# A minibinder against the LWR-salt protein

## The starting design

The starting design is a 68-residue minibinder that lays two helices against the LWR-salt protein from Haloferacales. The structures here are models, so every effect on binding is a prediction and has not been measured.

Target sequence (possibly one domain of the protein): MQANYVFRVTIRIDPSEVRLDPNTFETICRLPAATPGADGWLFFQHNLWRGDVADADHMRALLTDTLGAEVIEASFSELETDAAYRAALESEIETDLSRFNADSVEAVLHQHLGSSIHIRGSEAISGDE

Starting binder: SPIIILILQLLADLAEFQRAVRRMLERVEESEDDDREEKARMYREMIEAIERLKEVFRKKLEEELERQ

Here is the predicted structure of the unmutated complex.
């Protein structure tokens, strides 16, 4: 089972003596999601709120430390997951639901991830196509 | 390691960006634009800055490989 927290990040390209334009590099950063119940599995609770970054300064510092380069902007895109990881995550949340300020597993997931969960291999059929 | 995969993906993206900047440099050097020397200097500096950033990620990759 595998999952990633997917972010759009902007990284500063350190200028030399010449002023660069642009002086940033934008890319997609896939942070591996810890196995539910293992150390760091509560990343969503600590860092995300309603499908977005809960604290911009904290997330920039976290990603800067993780990548070793200056991250000046970060926005959350989705939790990209297979079905097995999603099921394990739901099971682990249910095991200790009282630690989350919500009435159900689905409420916990919506509270932090919003509707931003993408199951690999699933197709979304939209009526607006 | 999942962090190793992340760093490799970032290095690949930077390499692609750097190749694009090199193509821009080539087009400027072949042009007759009045400001071609200034533009060429800027693109060369950008290529060097990207190379320094790639080295930062390479060092991070080495650190992660040692932590296995």

Helix 1 runs along a target strand. Binder P2 and I3 rest on target P32, L6 and L10 reach target L67 in a neighbouring helix, and D13, L14 and F17 gather around target F25. Helix 2 meets a target loop at V18 and P22, and sets its F57 against target L67 and A69.

Each round edits the parent sequence, the best design up to that point, and is compared with it.

## Helix 1 and the target strand

Round 1 is I3K/L10H/F17M, replacing residues that lie against target P32, L67 and F25, respectively. The variant is predicted to bind far worse, and it has no reliable pose. Two hydrophobic side chains turn polar and an aromatic ring disappears, so the blame cannot be assigned to any one edit.

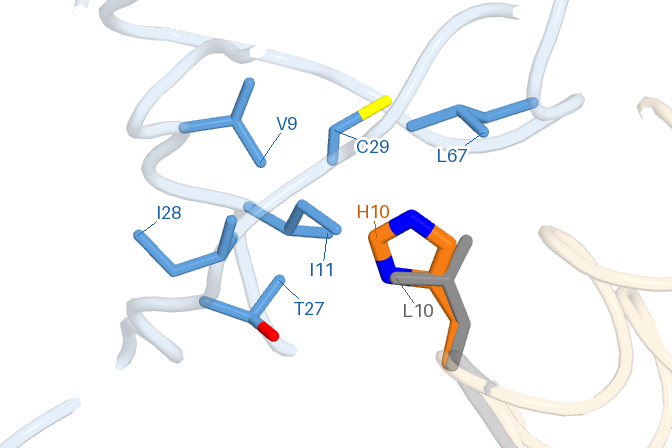
L10H overlaid on the parent's pose near target I11, T27, C29 and L67, with the old side chain gray, the new one orange and target residues blue. Only one of the repeated predictions is pictured each time, with dashes for its possible hydrogen bonds; the text counts only contacts that most of the models share.

In round 2, Q9N/L14F changes a glutamine that grazes target R30 and a leucine packed against target F25. This design ranks far lower, with no trustworthy placement on the target. Shortening a peripheral glutamine seems the milder change, though the pair alone cannot show that.

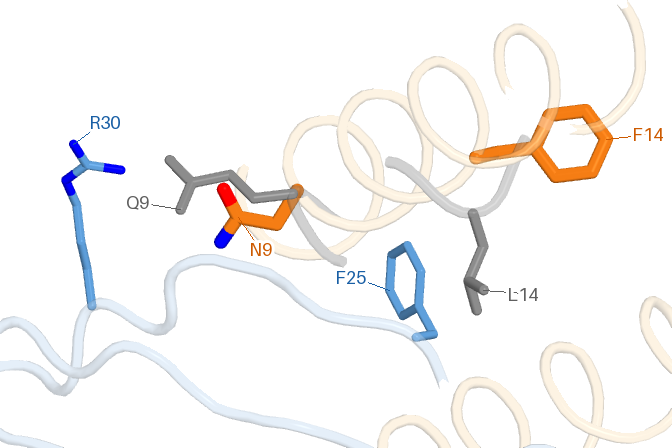
Q9N/L14F overlaid on the parent's pose, with target F25 and R30.

Round 3 takes L14F by itself, again altering the contact with target F25. Predicted binding is far worse and no convincing complex forms, so this edit is enough to account for round 2. Phenylalanine is hydrophobic too, but its broad, rigid ring probably does not fit where leucine does.

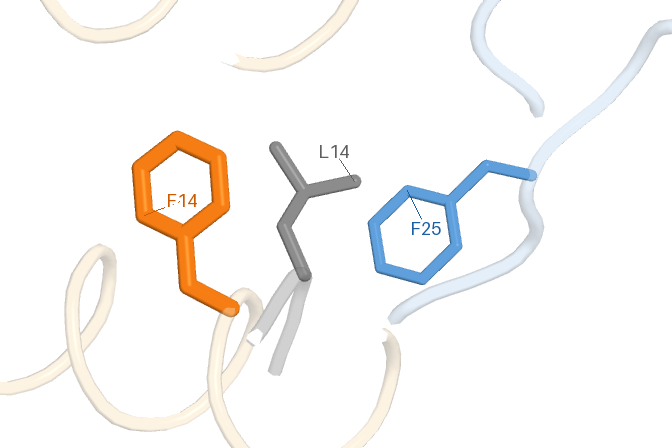
L14F overlaid on the parent's pose beside target F25.

P2W/L10W/F57W, in round 4, puts tryptophan at the contacts with target P32, L67 and, for F57, both L67 and A69. A far weaker binder is expected. The model finds no dependable pose, perhaps because the large rings crowd the interface, but their separate effects are unknown.

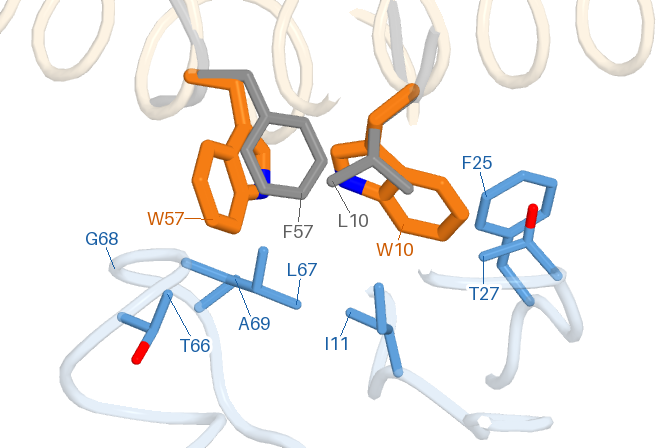
L10W and F57W overlaid on the parent's pose, among target I11, F25, T27, L67 and A69.

## Helix 2 and the target loops

Round 5 makes E45L/V56N. Binder E45 lies against target V18, while V56 only brushes target G68. The pair is predicted to bind better and becomes the parent sequence.

L45 now packs against target R19, and N56 has no lasting contact. Elsewhere, binder R52 gains a salt bridge to target D14, and K60 settles on target L67. Helix 2 may simply seat better, although neither edit can be credited separately.

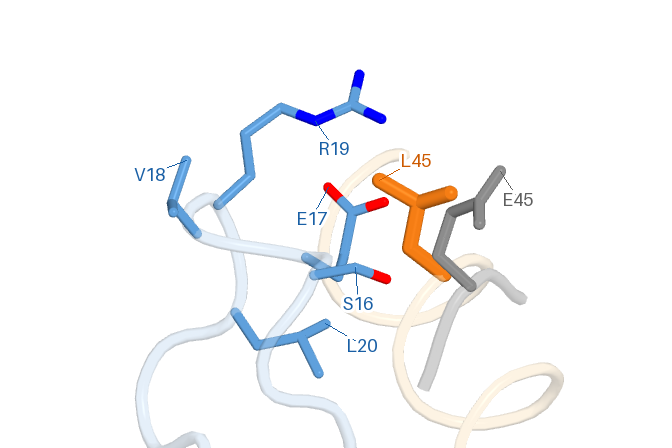
E45L beside the target loop from S16 to L20.

Round 6 tries M42E/N56K/F57L. In the parent, M42 sits on target L20 and D21, N56 makes no stable contact, and F57 covers target L67 and A69. The result ranks lower.

E42 keeps the contact with target L20 and hydrogen bonds to its backbone, while K56 just reaches target G68. L57 packs on G68 in place of L67 and A69, and binder M46 leaves target P22. Lost hydrophobic packing may outweigh the new hydrogen bond.

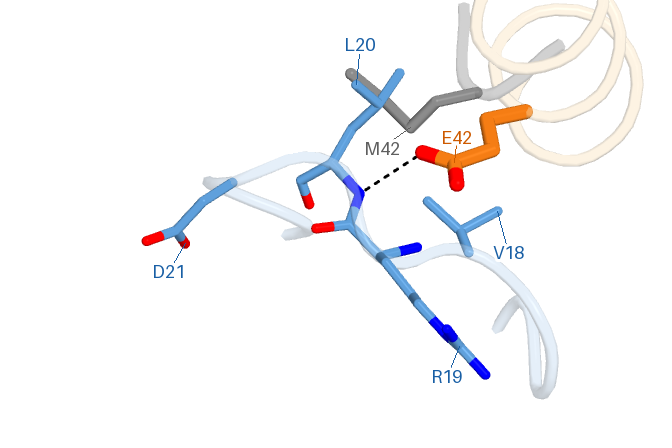
M42E with target V18, R19, L20 and D21.

Round 7, L14M/A49V/L53I, edits the leucine on target F25 and two lightly engaged residues: A49 near target I13, D14 and L20, and L53 near target I11 to I13 and A69. It is expected to be a far weaker binder and yields no credible pose. Valine and isoleucine branch close to the backbone and may fit this helix poorly, but the change at position 14 could also be responsible.

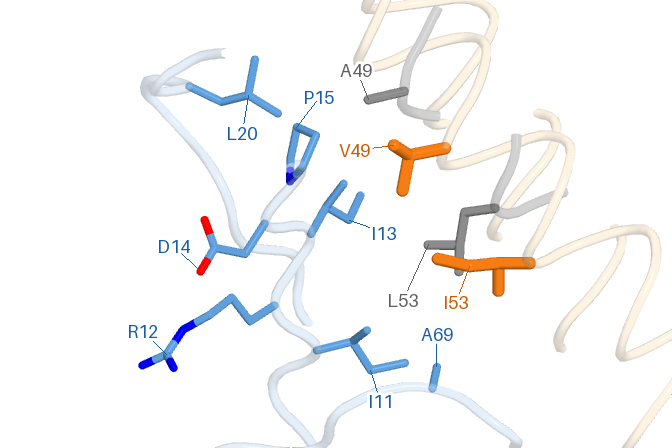
A49V and L53I facing target I11 to P15, L20 and A69.

Round 8 applies M42E/N56K, changing the methionine on target L20 and D21 and the unengaged asparagine. The ranking is essentially unchanged, so the parent stays.

The pose shifts, with E42 hydrogen bonding to the backbone of target R19 and K56 to that of target G68. However, binder R52 loses its salt bridge and M46 loses target P22, so gains and losses appear to cancel. Round 6 differs only by F57L, which points to that edit as its liability.

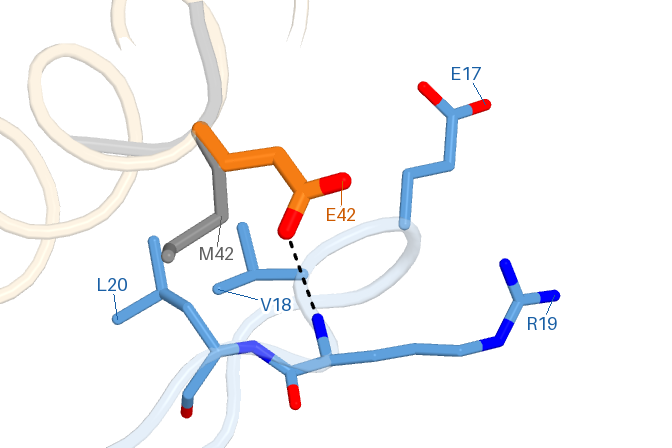
M42E near target E17 to L20, with the old binder overlaid on the new pose.

## The face over target F25 and L67

In round 9 the edits are L10A/A20K/L45R. Binder L10 packs against target T27 and L67, A20 has no regular partner, and L45 rests on target R19. This combination ranks higher and is carried forward as the parent sequence.

A10 only skims target F25, T27 and L67, K20 stays free, and R45 lightly touches target E17 and L20. Binder D13 gains packing on target T27, I3 reaches target T66, and Q9 hydrogen bonds to the backbone of target R30, although L6 loses target L67. A small residue at position 10 may let helix 1 settle against the strand. That would fit the results with histidine and tryptophan, but no round isolates this position.

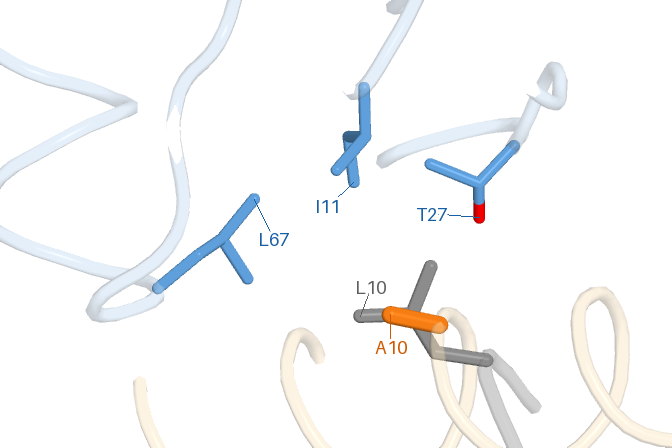
L10A with target I11, T27 and L67.

Round 10 combines L6V/L14F, at leucines that contact target C29 and F25, respectively. It is predicted to bind far worse, with no well-defined pose. Since L14F alone had the same effect in an earlier parent, little can be learned about valine at position 6.

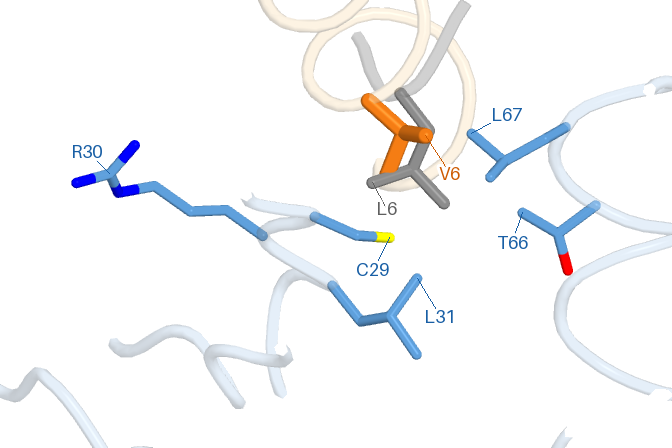
L6V among target C29, R30, L31, T66 and L67.

L14K is the only edit in round 11, replacing the leucine against target F25. The variant ranks far lower and cannot be placed reliably. Lysine likely brings a charge into a hydrophobic spot where nothing compensates for it.

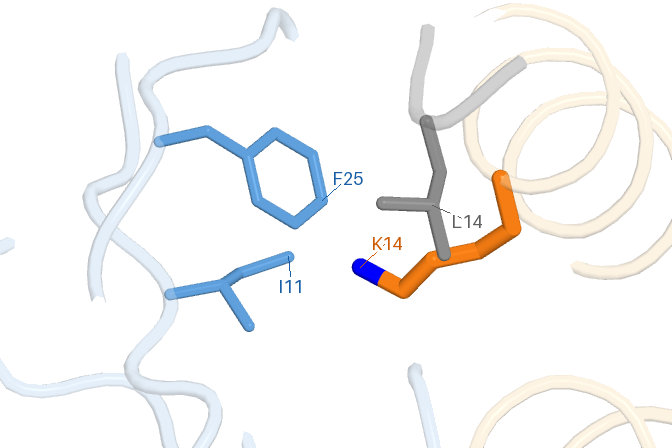
L14K beside target I11 and F25.

Round 12 makes L6I, where the leucine packs on target C29. The design is expected to be a stronger binder, and it becomes the parent sequence.

I6 keeps target C29 and adds R30, T66 and L67, spanning the strand and the neighbouring helix. Binder D13 gains packing on target F25, while I3 loses target T66 and Q9 loses its hydrogen bond. Leucine and isoleucine are the same size, so the benefit probably comes from how the branch fits this groove.

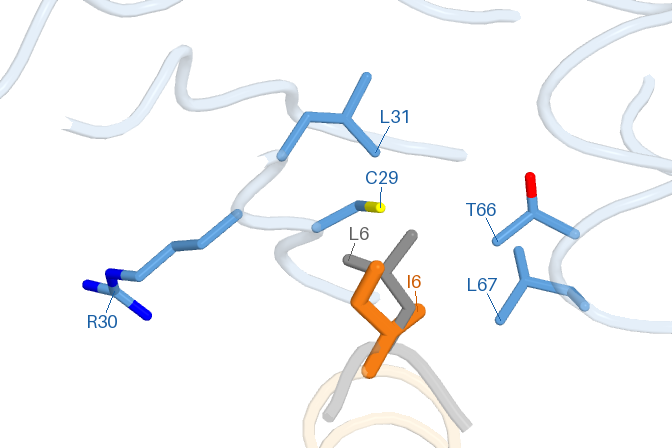
L6I between target C29 to L31 and target T66 and L67.

Round 13 is I7L/F57L. Binder I7 has no consistent contact, whereas F57 now lies against target F25, L67 and A69. Binding is predicted to be worse. L7 picks up target L67, but L57 loses F25 and only grazes L67 and A69, which looks like a poor exchange.

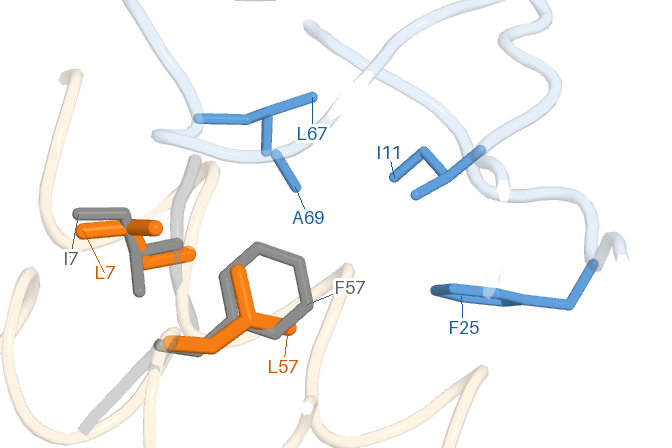
I7L and F57L with target I11, F25, L67 and A69.

Round 14 isolates F57L at that same patch of target F25, L67 and A69. It too ranks lower. L57 holds only L67, and although binder I3 and Q9 regain their earlier contacts, I6 slips from target C29 and R30 to L31. As rounds 6 and 13 also suggest, leucine seems too small to span the surface that the ring covers.

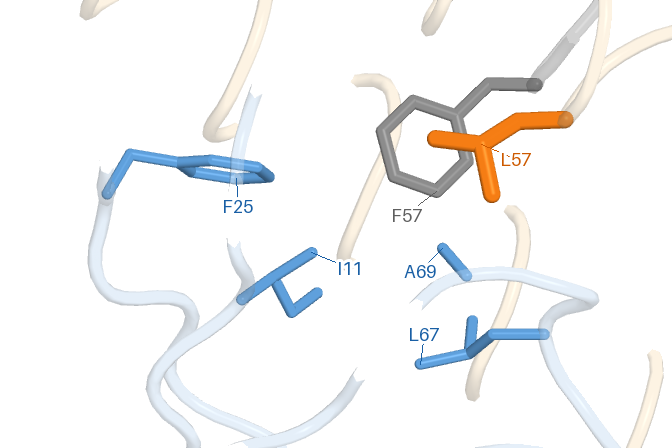
F57L facing target I11, F25, L67 and A69.

In round 15, L14R/F17I replaces the leucine on target F25 and the phenylalanine on target I13, P22 and F25. The prediction is for far worse binding, without a reliable pose. Arginine probably shares lysine's difficulty at position 14, leaving the effect of F17I unresolved.

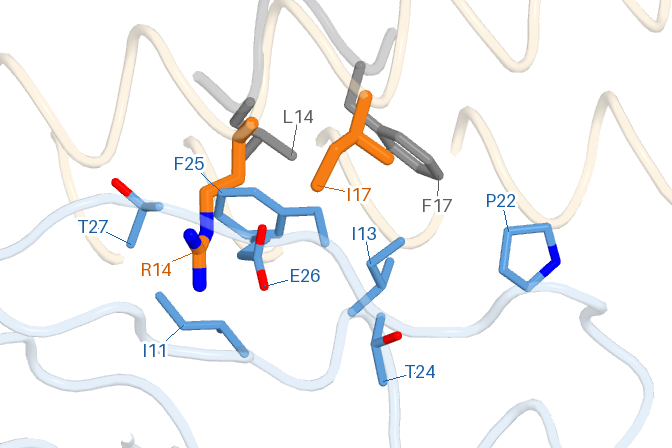
L14R/F17I overlaid on the parent's pose, near target I11, I13, P22 and F25.

## The rim and the exposed surface

Round 16 introduces K39R/K60R. Binder K39 has no persistent contact, while K60 hydrogen bonds to the backbone of target D65 and lies along L67 and G68. Predicted binding is about the same, and the edits are not kept. R39 remains free, and R60 bonds to the backbone of target T66 instead, without the packing. Either long, positive side chain can apparently find a backbone partner here.

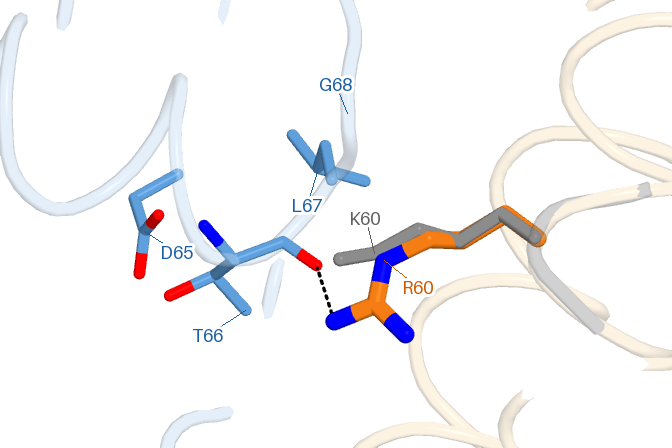
K60R beside target D65 to G68.

Round 17 tests K20Y at a binder position with no stable target contact. It ranks level with the parent, which is retained. Y20 finds no partner either, so this position probably has little influence on the interface.

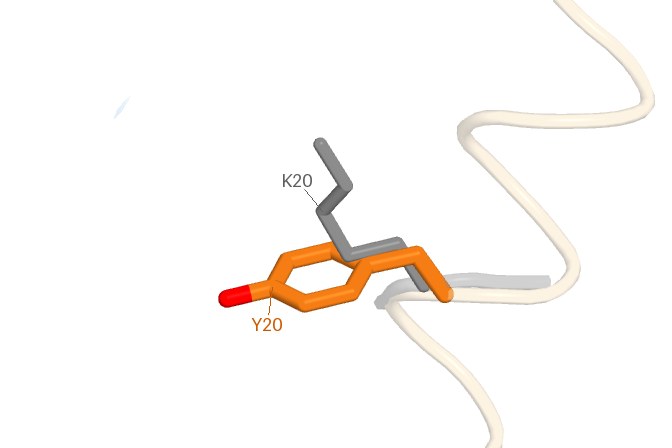
K20Y, with no target residue close enough to be drawn.

## The interface as a whole

The best design is the one from round 12. It carries L6I/L10A/A20K/E45R/V56N relative to the start, ranks far higher, and has a confidently modelled interface.

Final binder: SPIIIIILQALADLAEFQRKVRRMLERVEESEDDDREEKARMYRRMIEAIERLKENFRKKLEEELERQ

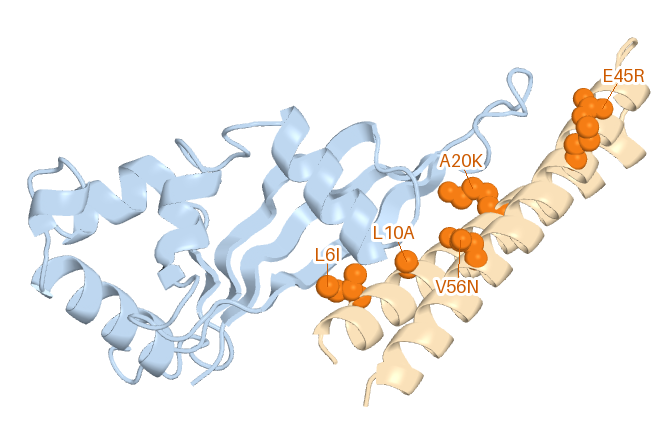
The final complex, with the target pale blue, the binder pale orange and side chains that differ from the start as orange spheres.

The predictions favor a closely fitted hydrophobic face over target F25 and L67. On the binder, that means leucine at 14 against F25, phenylalanine at 57 spanning F25, L67 and A69, and isoleucine at 6 between C29 and L67. Alanine at 10 is also favored, on less direct evidence. Binder F17, M42 and M46 cover the target loop around L20 and P22, though none is tested alone.

Polar contacts surround this face in the model: binder D13 bonds to target T27, R52 pairs with target D14, and N56 and K60 reach the backbone of target G68 and D65. Position 20 accepts lysine or tyrosine, and arginines at 39 and 60 are tolerated together.

The predictions argue most clearly against a ring or a positive charge at 14, and against shrinking F57 to leucine. Adding bulk at several interface positions at once is also disfavored.